The target is the surface-adhesin protein E-like domain-containing protein from Caulobacteraceae.

Target sequence: MRPAAAALIAIATVASSGLASAQSSYLWEELGSSDGMTVSYNPLTVRHTDGQVSFLEKVSFASPVPISNGKKMSYYTVEMTIACAADTYAHANYTVYGGDGDVIPNVQDPTPAGMNPIPPEGAPIAFKAKFCK

Starting nanobody, numbered sequentially along the chain: QVQLVESGGGLVQAGGSLRLSCAASGFDVSVWRMEWYRQAPGKEREGVAAIYPGGHGTRYADSVKGRFTISRDNAKNTVYLQMNSLKPEDTAVYYCNVSGGFTSGSSDDYWGQGTQVTVSA

Predicted structure:
Amino acid sequence: MRPAAAALIAIATVASSGLASAQSSYLWEELGSSDGMTVSYNPLTVRHTDGQVSFLEKVSFASPVPISNGKKMSYYTVEMTIACAADTYAHANYTVYGGDGDVIPNVQDPTPAGMNPIPPEGAPIAFKAKFCK
Amino acid sequence: QVQLVESGGGLVQAGGSLRLSCAASGFDVSVWRMEWYRQAPGKEREGVAAIYPGGHGTRYADSVKGRFTISRDNAKNTVYLQMNSLKPEDTAVYYCNVSGGFTSGSSDDYWGQGTQVTVSA
Repeated sequence: MRPAAAALIAIATVASSGLASAQSSYLWEELGSSDGMTVSYNPLTVRHTDGQVSFLEKVSFASPVPISNGKKMSYYTVEMTIACAADTYAHANYTVYGGDGDVIPNVQDPTPAGMNPIPPEGAPIAFKAKFCK
Repeated sequence: QVQLVESGGGLVQAGGSLRLSCAASGFDVSVWRMEWYRQAPGKEREGVAAIYPGGHGTRYADSVKGRFTISRDNAKNTVYLQMNSLKPEDTAVYYCNVSGGFTSGSSDDYWGQGTQVTVSA
């Protein structure tokens, strides 16, 4: 199931008649996948400002993940910001979704507020490699 | 409040084993990628192992692959690092982390006290 928020954002940013309809159905570009986990981003949300890049990220799981509240996570979305020169990143608006596309509320994002060091592995370092030159 | 507390370190002879624990509070370890990393004196912190949600895999540094195993007990909200066939080169303070881990120059405010592992020849 597509993330509703990302789909609406992509549709809104490309809203022009006729020809744009087919192109506006594009929502997610896959960055990579491994072990049933897929990392994607929405190219229409990419913004470059003052040496930072921000975009909407999605991480999808081929097998729904049981979590401690009794729900199963199928994917999450998060707004990622990368500061290329500082080698840091931030999360905003983290949202977890279940198998029916329902938001699973009250899932704590454990990342410290503000800009955090980019780790040597994982999605932030991969996005740094893609967007920072 | 998010907190990670490492334990289980100690002094061990080369070839021995230790099991490290990372007890988490304030968030659900089952949702997130959890990581172990280590720092020897005078060196940068380096990644050791990572575990992804829901059995979606593990990752290991080449230097520990085949000797170390990361695992998770969601009921205890705890991550483990089983370290076998230890070598003097594994001597370091070991830290756990969530959703991104460490980089060069990271503030010690993100990292707890860690747990010291010392491997004697």

All structures and effects on binding described here are computed predictions, not measurements.

## Design 1: T103G

T103G, in CDR3, leaves predicted affinity essentially unchanged. Thr103 has no lasting contact with the target. With glycine the binder repositions, the Gly103 backbone hydrogen-bonds to target Asn116, and binder His56 meets target Met37. These contacts bring no net benefit, so the starting sequence remains the working design.

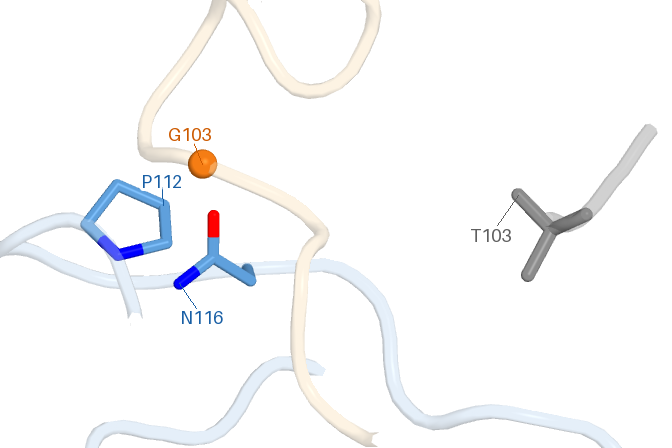
T103G near target Pro112 and Asn116, with the old binder laid onto the new pose (old side chain gray, new residue orange, target residues blue). These views use one predicted model apiece and draw its polar contacts as dashes; the text counts only contacts that most of the models share.

## Design 2: S30E

S30E, in CDR1, is predicted to impair binding. Ser30 only grazes the target stretch from Val65 to Ser68, and the glutamate variant cannot be placed reliably on the target. A second negative charge near the binder's own Asp28 may be unfavorable.

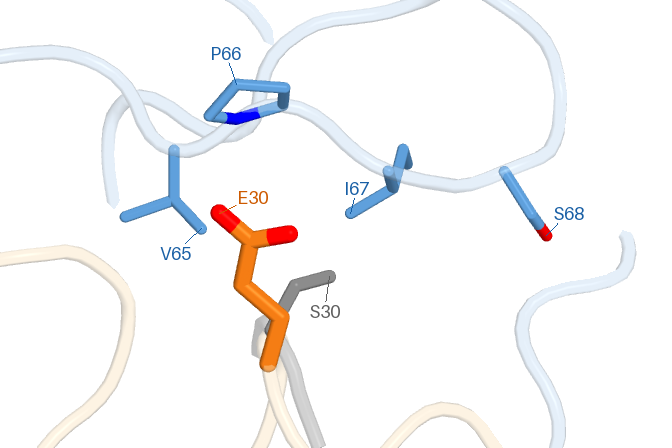
S30E beside target Val65, Pro66, Ile67 and Ser68.

## Design 3: S30Y

With S30Y, predicted affinity decreases sharply. No dependable binding arrangement emerges. A rigid aromatic ring may be too bulky for a spot where serine just reaches the target.

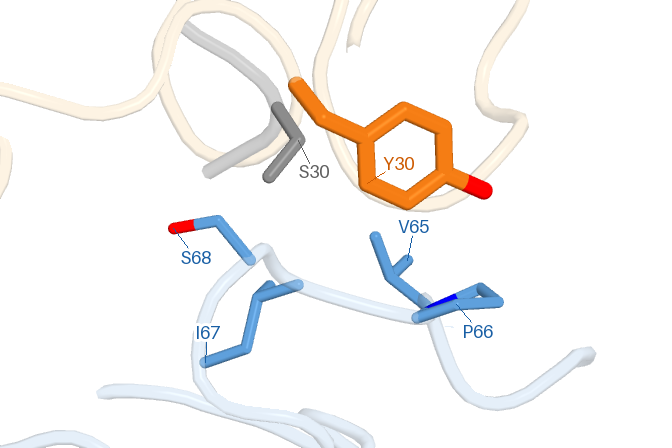
S30Y laid onto the earlier pose, beside target Val65 to Ser68.

## Design 4: P53S and Y110Q

P53S in CDR2, combined with Y110Q in CDR3, scores below the working design. Pro53 rests against target Phe61 and Val65. Binder Tyr110 lies against target Pro112, Asn116 and Pro117, and hydrogen-bonds to Asn116 and the Met115 backbone. Both substitutions remove a packing ring and the placement becomes uncertain, but their effects cannot be separated.

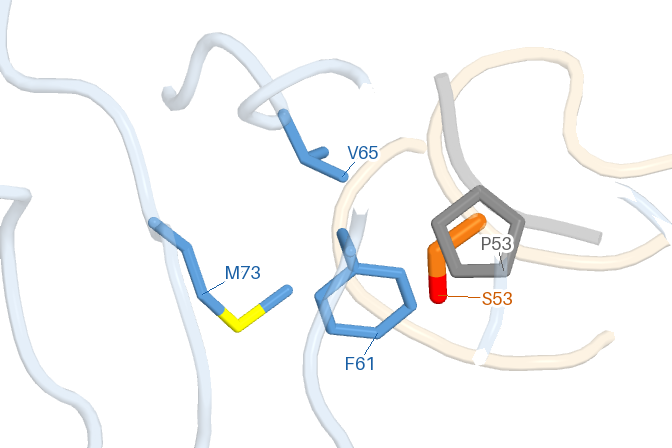
P53S with target Phe61, Val65 and Met73.

## Design 5: V31F

The CDR1 substitution V31F is predicted to be damaging. Val31 sits in a hydrophobic patch formed by target Ile67, Met73 and Val107, whereas the variant has no well-defined pose. Phenylalanine is also hydrophobic, so size or shape is the likelier problem.

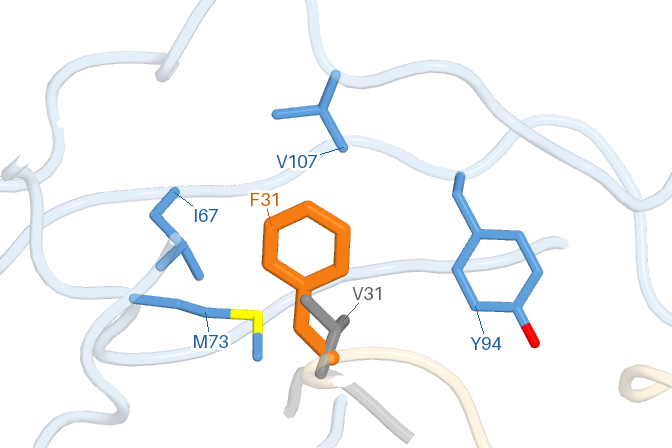
V31F among target Ile67, Met73, Tyr94 and Val107.

## Design 6: F102S

With F102S, in CDR3, predicted affinity increases. Phe102 has no consistent partner, but in a shifted pose Ser102 touches target Thr111 and forms backbone-to-backbone hydrogen bonds with target Pro112 and Gly114. Binder Val2, His56 and Val98 also gain contacts with target Gln108, Met37 and Thr111, respectively. Removing an unused ring may let the loop approach more closely. F102S enters the working design.

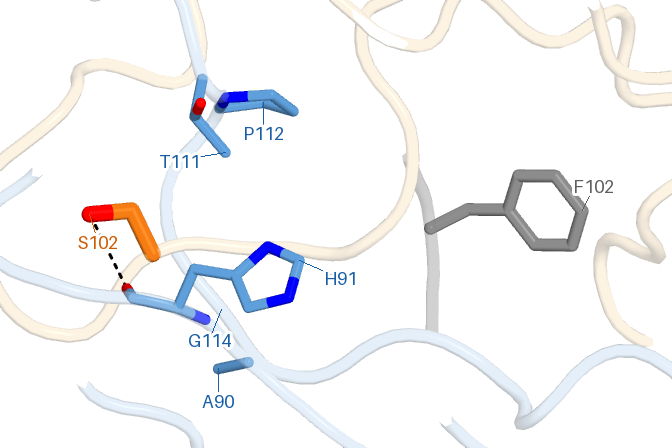
F102S near target Thr111, Pro112 and Gly114, with the old binder laid onto the new pose.

## Design 7: G100S

G100S, also in CDR3, is predicted to impair binding. The Gly100 backbone hydrogen-bonds to target Tyr89 and Asn116, while Ser100 merely brushes target His91 and Tyr94. Serine appears to disturb those bonds without supplying a replacement.

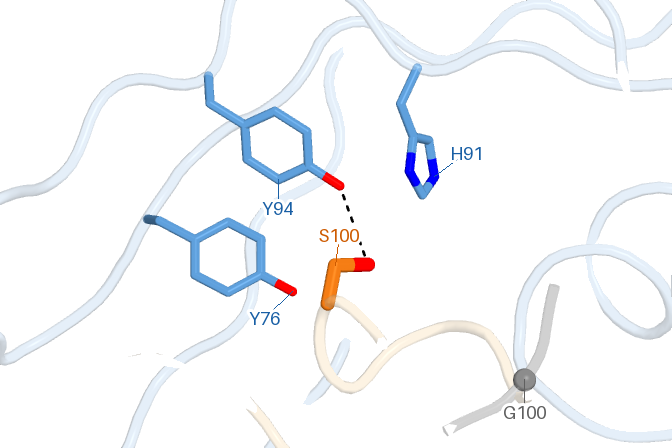
G100S near target Tyr76, His91 and Tyr94, with the old binder laid onto the new pose.

## Design 8: D28W and V98T

Together, D28W in CDR1 and V98T in CDR3 score far below the working design. Asp28 hydrogen-bonds to the side chain and backbone of target Ser68, and Val98 contacts target Pro110 and Thr111. The variant finds no convincing fit. Tryptophan cannot accept hydrogen bonds as a carboxylate does, and threonine brings a hydroxyl to a packing surface, so either could be responsible.

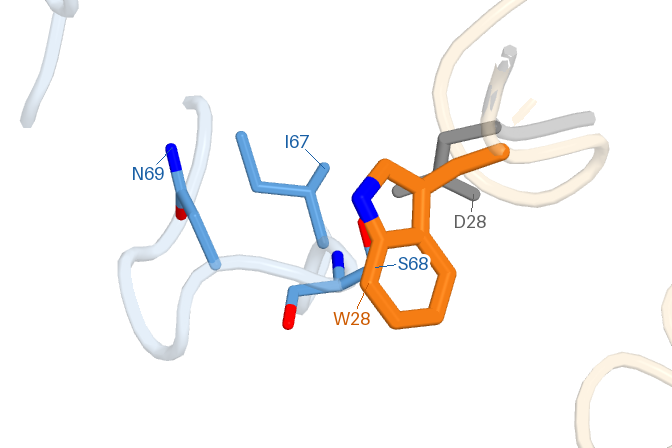
D28W laid onto the earlier pose, beside target Ile67, Ser68 and Asn69.

## Design 9: G105R

The CDR3 substitution G105R is predicted to be advantageous. Neither glycine nor arginine holds a stable contact with the target here, so the contacts do not explain the gain. G105R joins F102S in the working design.

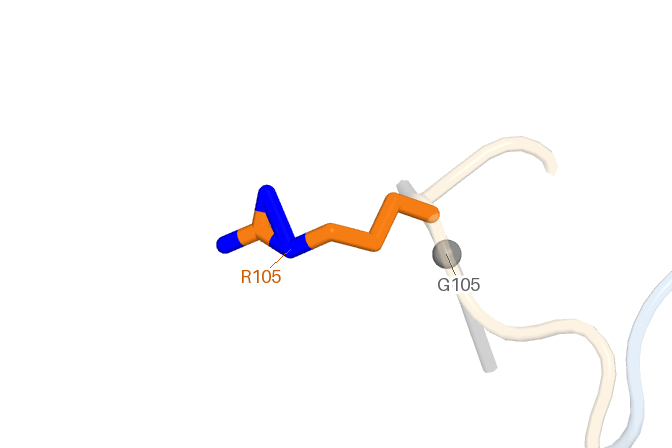
G105R, with no target residue close enough to be drawn.

## Design 10: G26K and F27Y

When G26K and F27Y are made together in CDR1, predicted affinity decreases greatly. Gly26 lies at the edge of target Gln108, and Phe27 rests on target Gln108 and Pro110. The variant's placement is unreliable. The cost could come from lost glycine flexibility, the new charge or the added ring hydroxyl.

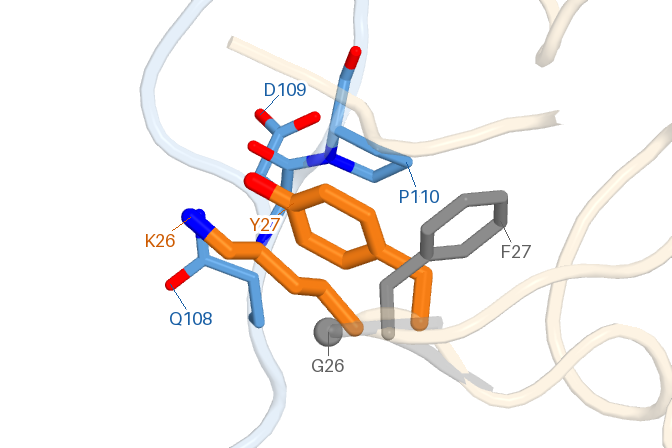
G26K and F27Y laid onto the earlier pose, near target Gln108, Asp109 and Pro110.

## Design 11: G101D

G101D, in CDR3, is predicted to be tolerated, with no clear gain. Gly101 makes a backbone-to-backbone hydrogen bond with target His91. Asp101 instead lies against target His91 and Pro124, close to the like charge of target Glu57. As the pose shifts, binder Ser102 reaches target Phe61 and Tyr76, while binder Val2, Trp32 and Pro53 lose some packing. Gains and losses seem to cancel, and the working design keeps Gly101.

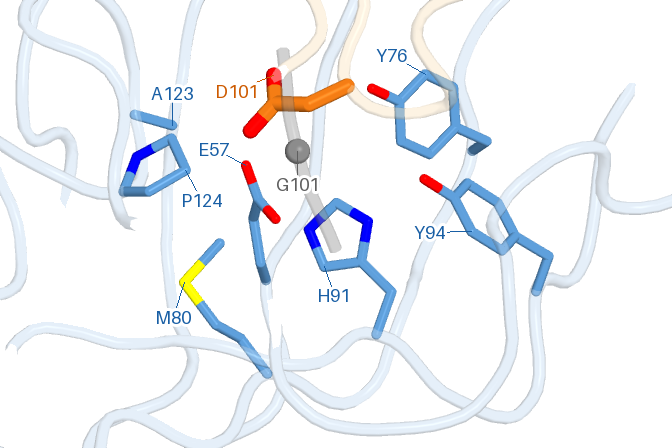
G101D near target Glu57, His91 and Pro124, with the old binder laid onto the new pose.

## Design 12: G100K

G100K is predicted to impair binding severely. Lys100 leans on target His91 and Tyr94 in an altered pose, but glycine's backbone bonds to target Tyr89 and Asn116 are gone. Binder Gly101 also loses its bond to target His91, and binder Asn97 and Ser102 part from target Pro112 and Thr111. In this sequence context, lysine seems to dislodge the loop.

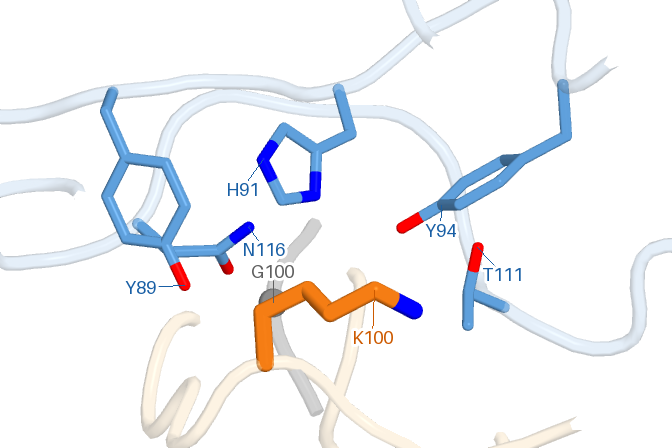
G100K among target Tyr89, His91, Tyr94, Thr111 and Asn116.

## Design 13: G101L

G101L scores far below the working design. Glycine bonds to the backbone of target His91, whereas leucine leaves the binder without a trustworthy pose. Since aspartate is tolerated, leucine's bulk or hydrophobicity is a likelier cause than the loss of glycine itself.

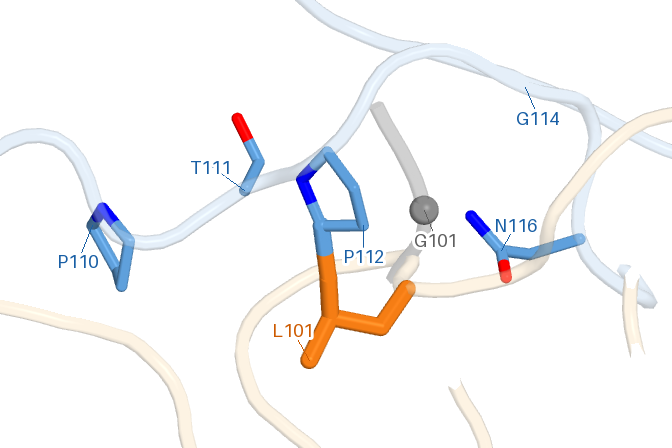
G101L with target Pro110, Thr111, Pro112, Gly114 and Asn116.

## Design 14: G54V

In CDR2, G54V is predicted to be highly damaging. Gly54 only skims target Val65, yet the variant cannot be positioned with confidence. So light a contact explains little, and the loop may need a backbone conformation that branched valine disfavors.

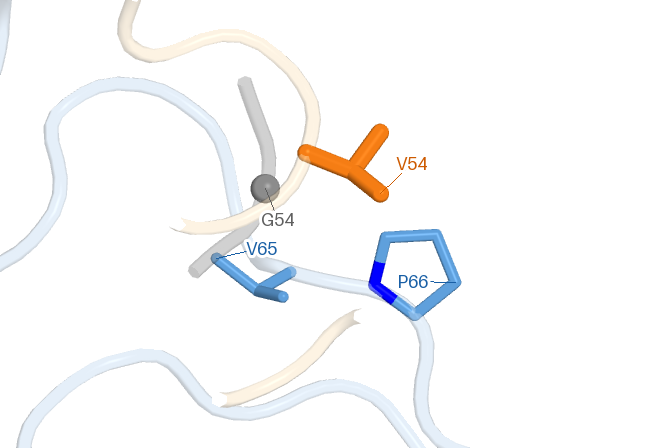
G54V beside target Val65 and Pro66.

## Design 15: G100K and G101D

Combining G100K and G101D is predicted to improve binding. The pose changes, and Lys100 lies along target Tyr89, His91, Thr111 and Asn116. In place of glycine's backbone bonds to Tyr89 and Asn116, its backbone bonds to His91 and its side chain to Asn116 and the target Pro112 backbone. Asp101 trades glycine's backbone bond with His91 for a side-chain bond and contacts target Tyr89 and Pro124, although target Glu57 is still close.

Further along, binder Ser102 meets target Tyr76, and binder Thr103 reaches target Val59 and Ala123, while binder Val2, Pro53 and His56 give up some packing. Alone, G100K is predicted to be very damaging and G101D neutral, so the benefit belongs to the pair. Aspartate may hold the loop in a shape that lysine can use. Both enter the working design.

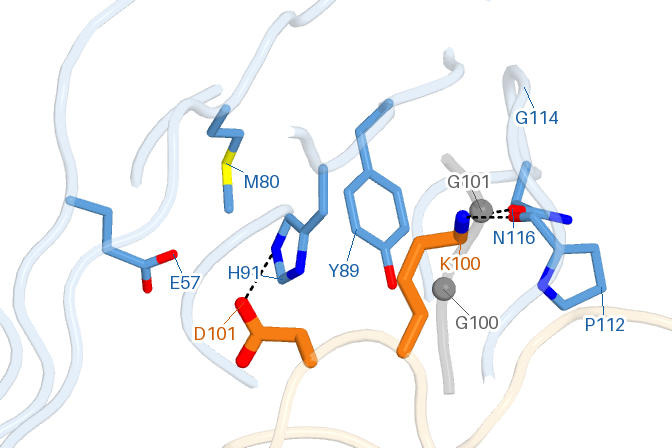
G100K and G101D with target Glu57, Tyr89, His91, Pro112 and Asn116.

## Design 16: S30Q

S30Q scores about level with the working design. Reaching further than serine, Gln30 contacts target Pro66 and Ile67 and hydrogen-bonds to the Pro66 backbone. Binder Trp32 and His56 gain contacts too, but binder Asp28 and Val31 lose packing against target Ser68 and Val107. A neutral, flexible side chain seems to fit better than glutamate or tyrosine, yet offers no net gain, so Ser30 stays.

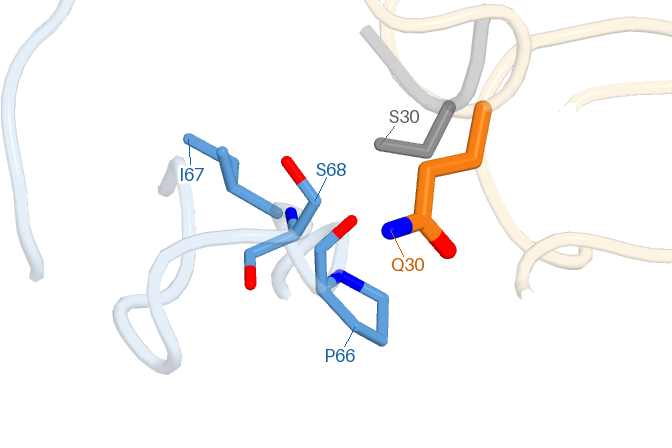
S30Q beside target Pro66, Ile67 and Ser68.

## Design 17: K100W

With K100W, predicted affinity decreases steeply. Lysine's network around target Tyr89, His91 and Asn116 disappears, and Trp100 lies against target Met37 instead. Binder Tyr52 gains a hydrogen bond to target Asp35, but binder Phe27, Asp101 and Ser102 lose packing. The rigid indole probably cannot reproduce lysine's slender reach and terminal hydrogen bonds.

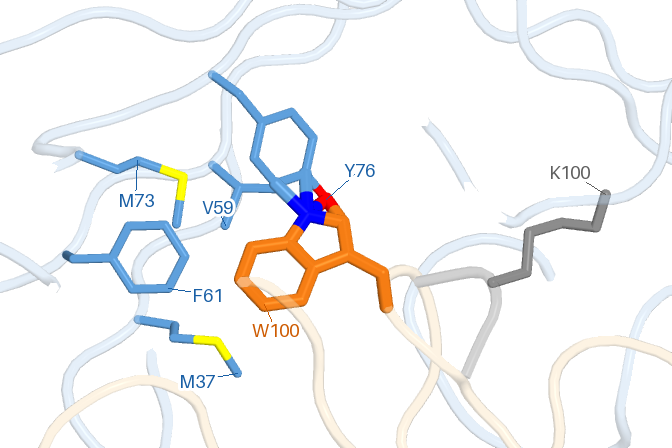
K100W near target Met37, Val59 and Phe61, with the old binder laid onto the new pose.

## What the target wants from a binder

Design 15 is the best overall. It carries G100K, G101D, F102S and G105R, scores far above the starting nanobody and has a confidently predicted interface.

Final sequence: QVQLVESGGGLVQAGGSLRLSCAASGFDVSVWRMEWYRQAPGKEREGVAAIYPGGHGTRYADSVKGRFTISRDNAKNTVYLQMNSLKPEDTAVYYCNVSKDSTSRSSDDYWGQGTQVTVSA

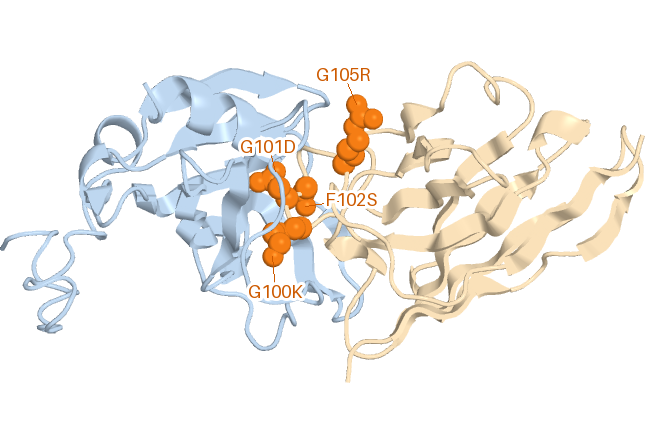
The whole final complex, with the target pale blue, the binder pale orange and the side chains that differ from the start as orange spheres.

In CDR1, the predictions favor keeping aromatic Phe27 and Trp32 around target Pro110, the hydrogen-bond acceptor Asp28 at target Ser68, and compact, hydrophobic Val31 against target Ile67, Met73 and Val107. In CDR2, the modelled interface uses the rings of Tyr52, Pro53 and His56 around target Met37 and Phe61, and positive Arg59 opposite target Asp35. Several of these positions are never varied alone, so their roles rest mainly on contacts.

In CDR3, the predictions favor long, flexible Lys100 paired with Asp101 at target Tyr89 and His91, followed by small Ser102. They also favor Arg105, which forms a salt bridge with target Glu121 in the final complex, although that contact is not seen when arginine first enters.

The predictions argue against large aromatics at binder positions 30, 31 and 100, glutamate at 30, and branched hydrophobic residues at 54 and 101. They also disfavor Lys100 without Asp101, which shows why neighboring loop positions are best judged together.